# Side-chain recognition between a nanobody and a CTO1 family protein

The target is the CTO1 family protein C17G9.12c from *Schizosaccharomyces pombe*.

Target sequence: MLYIVDFDETITTYDTIHLLAEAVNKPEEWSVISDKYWQEYLAWREALPHSTTLTSYLPLLGGSRYLEEASIKRIEKSQYFSGLSEGALDNIVQLITLRAGFVEFINALVPDLRVSKTIFHVLSVNWSARVIEQTLLHHTDLTADLLCVHANDFDFDTSTNTTNGRILARNASSLLMNSTDKVREFRRIVQTDAVSSPLNVVYIGDSPTDFGCLQISPISILMRSNQKYYDILSRFEDVQLVDISEFPVQKAVPGKKIIYTCSDWCAIQKAFLA

Starting nanobody, numbered sequentially along its chain: EVQLVESGGGLVQPGGSLRLSCAASGFTVSSNYMSWVRQAPGKGLEWIGRIYTSGSTSYNPSLKSLVTISRDNSKNTLYLQMNSLRAEDTATYYCARSQWYRTGADYWGQGTTVTVSS

Structure prediction before any mutation:
């Protein structure tokens, strides 16, 4: 099995990107950047047309790229993230809690990871691949050689061993900012690993940034972090939501993508590792 | 499940005051960036302000003197205090949980309507 998994609210119980900004502890400077982003987002959100299919909804989500890029440029220009040590980033790990059953699921997977019977990737729009990696290494039996994180990351000044204020792509062709970017990198991961091994591909995510990958993955799992996201998918004419306890469905409805749903990692383990 | 329920709307006279509430469930208000946003009839969305996880607040400069955002963590509830209300403050008022760089992941209540009229 090739696992490609979202981080925030899929592996973690809560969104963690805000913890990065809070670690800098310059709330007045941050509010200037973040309030401007939110105002631009509100204007964009208001202009979105109604969609009845996932296929028509995904390009609309991709339309957010210009405002996501504008916010990253403001962050870089302000140097807001300049001067963080590795230790400051590692301290954020202690604030992160994991969704029920994830540690047990991953630790059960480790023997097969070591012999390449299964492969595990994280694919995230988060700004710190380091925080993702350290969270997984700290809480699980994973070692760095068994884990590949595709996310954004802070760039470091090697002379000071602190962040230089830039946000760069890590294990990705360009910045990961929305659903379209995640689909691009999903395809690259599958193309690389599917050539070397005939594994079934599973994508696991929780929110609209995952909806593109949920549409295209052979096996797709929605982690039910929020009833709103389930409700959005349930209204789409080209989607069929099925509880993970029914995996594998023997007969798909023509014209509909099956997306399995669950509330925790215990349900995934029962379905796949039983 | 995540829910946001606004209340406290209604009819108020010009110059009056009103406090809106937003009761949250399925997540912790103090662990998220929370916003108030309004929409006047036939108009676009207007950002009012935000409360950060630290408890610091920021406001739309045009409304800063008229509004105060607060929260009660023991009740998992967000508040909007509005003073010196005018007819142009007639709108539907929403509380929202914002999530940056996760396009489409913002979550909104159903809203509560405030009418400022004599």
């Amino acid at each position: 099995m090739l696992y490609i998994v979202d981080f925030d609210e899929t592996i973690t119980t809560y969104d963690t990107i805000h913890l990065l900004a809070e670690a800098v502890n310059k709330p007045e400077e941050w509010s200037v950047i973040s309030d401007k982003y939110w105002q631009e987002y509100l204007a964009w959100r208001e202009a979105l047309p109604h969609s009845t299919t996932l296929t028509s909804y995904l390009p609309l989500l991709g339309g957010s790229r210009y405002l996501e890029e504008a916010s990253i440029k403001r962050i870089e220009k302000s140097q807001y993230f300049s001067g963080l040590s590795e230790g400051a980033l590692d301290n954020i790990v202690q604030l992160i809690t994991l969704r029920a059953g994830f540690v047990e699921f991953i630790n059960a997977l480790v023997p097969d990871l070591r012999v390449s019977k299964t492969i595990f990737h994280v694919l995230s729009v988060n700004w710190s691949a380091r925080v993702i990696e350290q969270t997984l290494l700290h809480h699980t039996d994973l070692t760095a050689d068994l884990l590949c994180v595709h996310a954004n990351d802070f760039d470091f000044d090697t002379s000071t061993n602190t962040t230089n204020g830039r946000i760069l792509a890590r294990n990705a062709s360009s910045l990961l900012m929305n659903s379209t970017d995640k689909v691009r990198e999903f395809r690259r991961i599958v193309q690389t690993d599917a050539v070397s091994s005939p594994l079934n591909v599973v994508y696991i995510g929780d929110s609209p940034t995952d909806f593109g990958c949920l549409q295209i993955s052979p096996i797709s799992i929605l982690m039910r972090s929020n009833q709103k996201y389930y409700d959005i998918l349930s209204r789409f004419e080209d989607v069929q939501l099925v509880d993970i306890s029914e995996f594998p469905v023997q007969k798909a409805v023509p014209g509909k993508k099956i997306i399995y749903t669950c509330s925790d990692w215990c349900a995934i383990q029962k379905a796949f590792l039983a | 499940e995540v829910q946001l329920v606004e209340s406290g709307g209604g009819l108020v006279q010009p110059g009056g005051s009103l406090r809106l509430s937003c009761a949250a469930s399925g997540f912790t208000v103090s662990s998220n960036y929370m916003s108030w946003v309004r929409q006047a009839p036939g108009k676009g969305l207007e950002w009012i302000g935000r409360i950060y996880t630290s408890g610091s607040t920021s406001y739309n400069p045009s409304l800063k003197s008229l509004v105060t955002i607060s929260r009660d963590n023991s009740k998992n509830t967000l508040y909007l205090q509005m003073n010196s209300l005018r007819a142009e403050d007639t709108a539907t008022y929403y509380c929202a949980r914002s999530q940056w760089y996760r396009t489409g992941a913002d979550y909104w209540g159903q809203g509560t309507t405030v009418t400022v009229s004599s």

Every structure and outcome described here is a computed prediction, not an experimental measurement.

## 1. A105->K

Binder A105, in CDR3, makes a backbone hydrogen bond to target Y229. The lysine variant is predicted to associate far less readily than the starting nanobody, which remains the working design. No reliable bound arrangement emerges, so contacts cannot explain the loss.

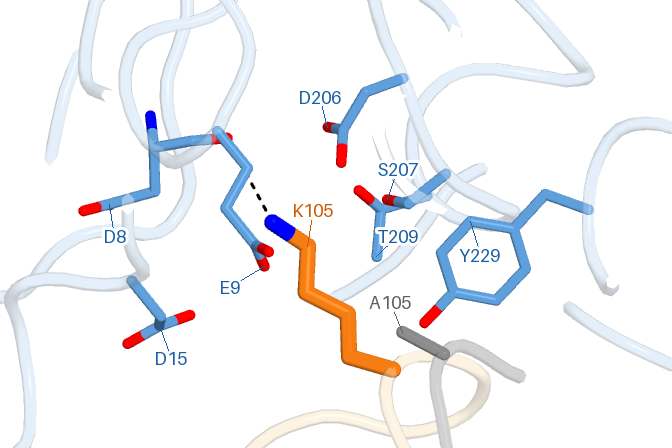
A105->K near target E9, D206 and Y229, with the old side chain gray, the new one orange and target residues blue. These views use one predicted model apiece and draw its polar contacts as dashes; the description keeps to bonds found in a majority of the models.

## 2. T103->M/A105->S

Binder T103 rests against target W44, L61 and S64 and hydrogen-bonds to S64 and E68, while A105 bonds to target Y229. These edits greatly weaken predicted binding and are dropped. The binder cannot be placed with confidence. Methionine may fit poorly at a site suited to a short hydroxyl-bearing side chain, though its effect is not isolated.

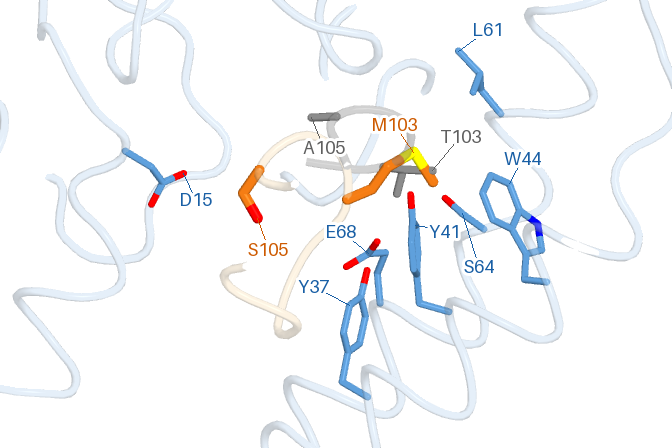
T103->M/A105->S with target W44, L61, S64 and E68.

## 3. S56->R/S98->V/A105->S

Binder S56, in CDR2, grazes target P27; in CDR3, S98 lies against target W38 and A105 bonds to Y229. The prediction is for a worse binder, and the edits are discarded.

R56 reaches target P27, E28 and S31, V98 still meets W38, and S105 adds packing on Y229. These contacts do not explain the decline, although position 98 may prefer a polar side chain.

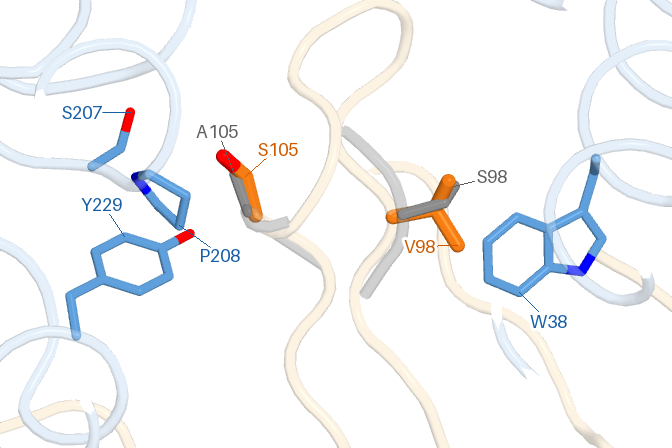
S98->V/A105->S with target W38 and Y229.

## 4. T103->H/A105->S

Histidine replaces the binder threonine lodged against target W44, L61 and S64, and serine again replaces the alanine beside target Y229. This variant is expected to associate less readily than the working design and is set aside.

H103 keeps the hydrogen bonds to target S64 and E68, but its packing shifts to E68 and T209. Together with the methionine variant, this suggests that threonine's compact shape matters.

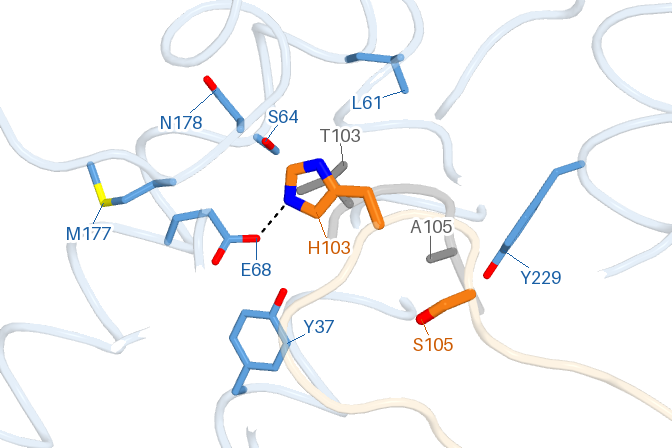
T103->H/A105->S with target L61, S64, E68 and Y229.

## 5. Q99->M/A105->S

Binder Q99 only brushes target D15 and H18, and A105 holds Y229 through its backbone. The pair leaves modelled binding about as it is, and the working design stands. M99 settles against target D15, but a nonpolar side chain probably gains little from a carboxylate.

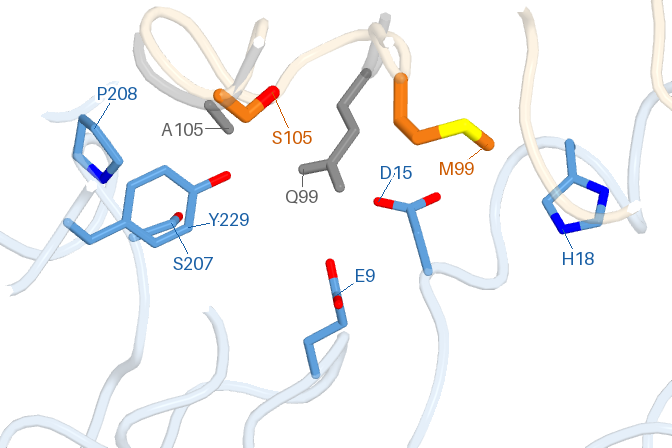
Q99->M/A105->S with target D15, H18 and Y229.

## 6. W100->Y/A105->S

Binder W100 leans on target H18, and A105 bonds to target Y229. The variant is predicted to associate slightly more readily and becomes the working design.

Y100 sits among target W30, S34, Y37 and W127 and hydrogen-bonds to S71, while S105 adds packing on Y229. A ring with a polar tip plausibly suits this largely aromatic pocket, but the small gain belongs to both edits together.

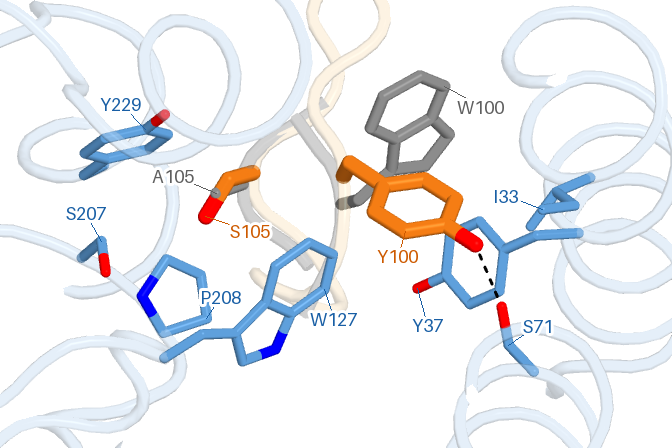
W100->Y/A105->S with target Y37, S71, W127 and Y229.

## 7. S54->K/Y100->S/S105->K

Binder S54, in CDR2, skims target E22, Y100 occupies the aromatic pocket, and S105 contacts target Y229. The change is computed to be roughly neutral and is not kept.

K54 remains peripheral, and S100 touches only target Y37 and W38. K105 forms salt bridges with target E9 and D206, perhaps offsetting the lost ring. Lysine's effect at 105 thus seems to depend on the surrounding loop.

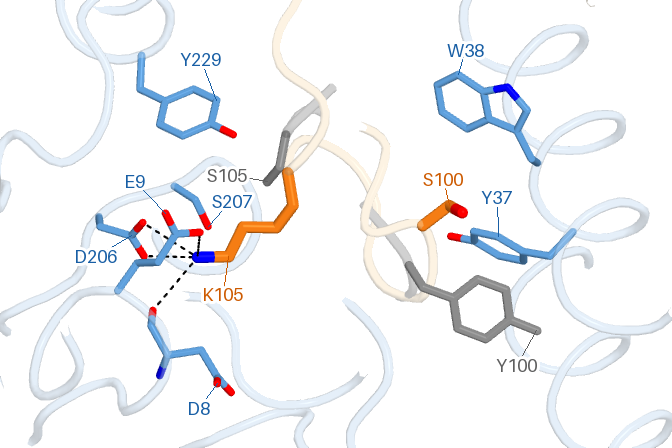
Y100->S/S105->K with target E9, Y37, W38 and D206.

## 8. S35->H/Y100->W

Binder S35, in CDR1, both touches and hydrogen-bonds to target W38, while Y100 bonds to target S71. The edits sharply weaken predicted binding, and neither is retained.

No dependable complex is obtained. Since tryptophan at 100 is tolerated in earlier designs, suspicion falls on H35, whose ring may crowd target W38.

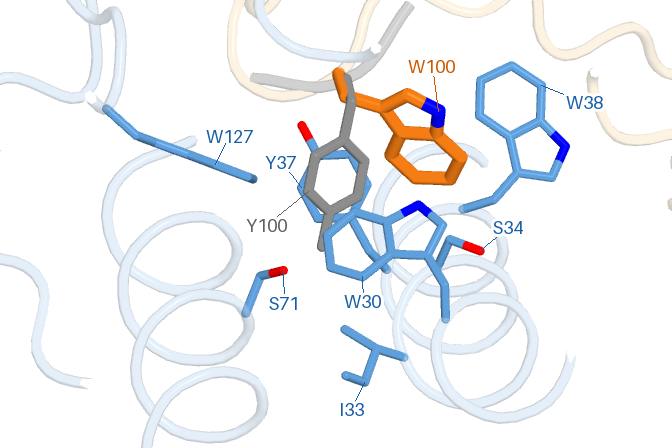
Y100->W with target W30, Y37, W38 and W127.

## 9. Y100->W/Y101->K

Beside Y100 in the aromatic pocket, binder Y101 contacts target S71, I75 and W127 and hydrogen-bonds to S71. A far worse binder is predicted, so the working design stays.

W100 makes broad contact with the pocket, and K101 lies against target I17 and W127 without a salt bridge. Placing an unpaired charge among nonpolar residues is the likely cost.

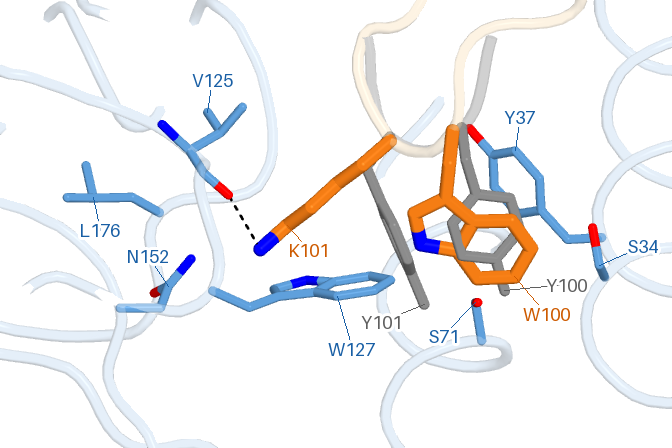
Y100->W/Y101->K with target Y37, S71 and W127.

## 10. S56->R/Y100->W

Binder S56 scarcely reaches target P27, whereas Y100 nestles among target W30, S34, Y37 and W127. The variant is expected to associate about as readily as the working design and is not adopted.

R56 lies along target P27 and E28 and hydrogen-bonds to S31. W100 meets target I17, H18, W30 and W127 but lacks the bond to S71. The effects may be small or may cancel.

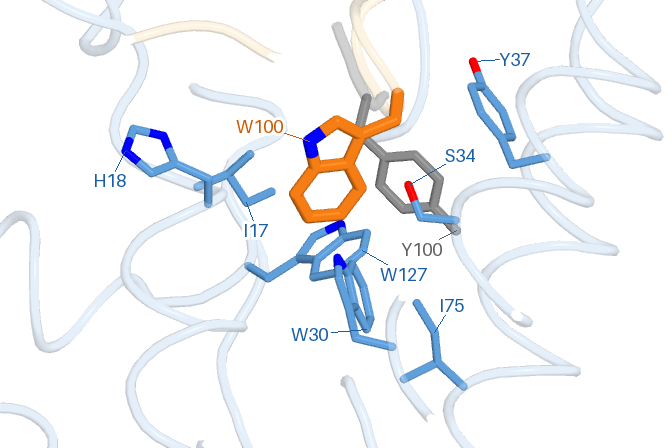
Y100->W with target I17, H18, W30 and W127.

## 11. S98->D

Binder S98 sits against target W38 without a hydrogen bond. This single edit slightly strengthens predicted binding and enters the working design.

D98 preserves the packing and adds a hydrogen bond to target W38. Its carboxylate can accept a bond from the indole NH, which may explain the gain; the valine tried earlier offers no such group.

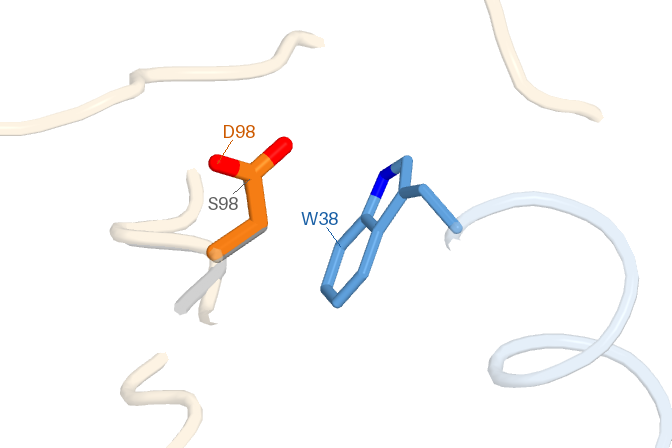
S98->D beside target W38.

## 12. D98->S/Y100->W/G104->A

Binder D98 bonds to target W38, Y100 to target S71, and the G104 backbone to target Y41 and K228. The computed result is a much worse binder, and all three edits are dropped.

S98 loses the hydrogen bond, W100 touches only target S34, and A104 shifts to target P208 and Y229. The two reversions undo only slight gains, so the added methyl at 104 may be distorting a turn that needs glycine.

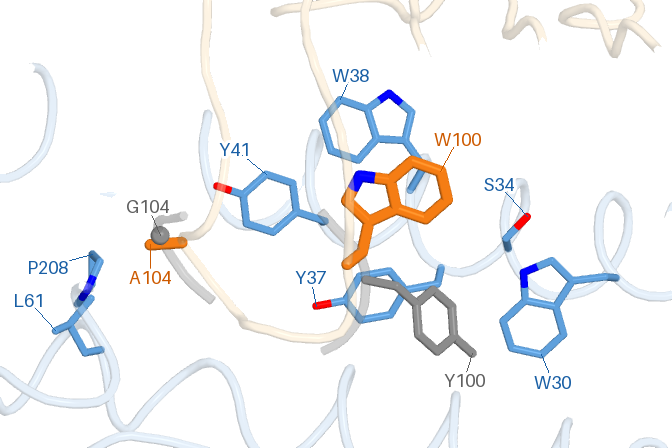
Y100->W/G104->A with target S34, Y41 and P208.

## 13. S56->R/Y100->V/Y101->A/R102->F/S105->K

Binder R102 forms salt bridges with target E9, D15 and D206. Y100 fills the aromatic pocket, and Y101 now contacts target D8, I17, Y37, V125, N126 and W127. S56 grazes target P27, and S105 bonds to Y229. The variant is predicted to associate more readily and becomes the working design.

F102 gives up the salt bridges and takes over the target's I17, V125 and W127 surface, with backbone bonds to Y37 and E68. The smaller V100 touches target W30 and S34, and A101 touches W127. R56 engages target P27, E28 and S31, while K105 meets S207 and keeps the Y229 bond. Shrinking two residues may let phenylalanine cover the nonpolar patch, but no single edit can take the credit.

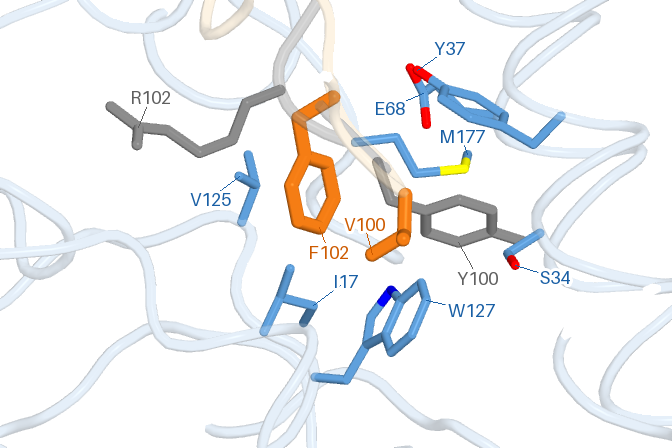
Y100->V/R102->F with target I17, S34, V125 and W127.

## 14. K105->S

Binder K105 rests on target S207 and bonds through its backbone to Y229. Serine leaves predicted binding essentially unchanged, and lysine stays. S105 touches target D15 instead, while binder F102 trades target I17 for Y41 and W44. The loop appears adaptable and the charge at 105 dispensable.

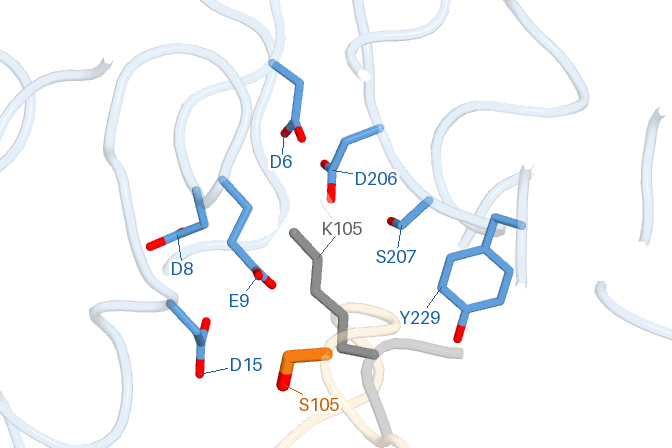
K105->S with target D15, S207 and Y229.

## 15. S54->K

Binder S54 has no persistent contact with the target. The edit is predicted to be neutral and is not carried forward. K54 finds no steady partner either, probably because it faces solvent.

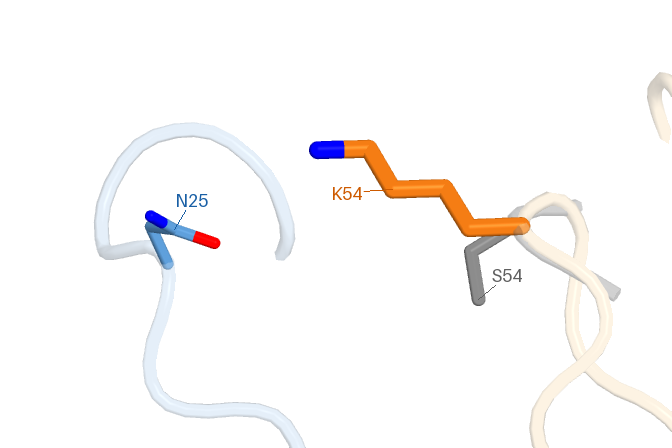
S54->K with target N25.

## What the predictions favor

The best design overall is design 13, which differs from the start by S56->R/S98->D/W100->V/Y101->A/R102->F/A105->K. It is predicted to bind far better than the starting nanobody, with a confidently modelled interface.

Final sequence: EVQLVESGGGLVQPGGSLRLSCAASGFTVSSNYMSWVRQAPGKGLEWIGRIYTSGRTSYNPSLKSLVTISRDNSKNTLYLQMNSLRAEDTATYYCARDQVAFTGKDYWGQGTTVTVSS

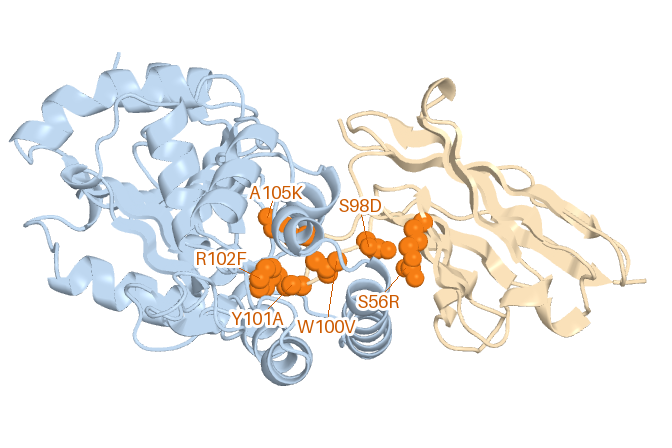
The final complex, with the target pale blue, the binder pale orange and side chains that differ from the start as orange spheres.

The modelled interface centers on target W38, surrounded by binder S35, W47, D98, Q99, D106 and W108. Binder R50 and D106 form salt bridges with target D35 and R45, respectively, though these and the framework tryptophans are untested by edits. Around target W38, the predictions favor a small residue at 35 and, slightly, aspartate at 98.

In CDR3 they favor an aromatic ring against target I17, V125 and W127, best supplied by F102 with small neighbors at 100 and 101, followed by threonine at 103 and glycine at 104. Most of these preferences are inferred from combined edits. Arginine at 56 is tolerated, positions 54 and 99 appear permissive, and 105 accepts serine or, depending on its neighbors, lysine.

The predictions disfavor added bulk at 35, 103 or 104 and an unpaired charge at 101. They do not require the salt bridges of R102, and appear to reward the fit of the whole loop more than extra contacts at any one position.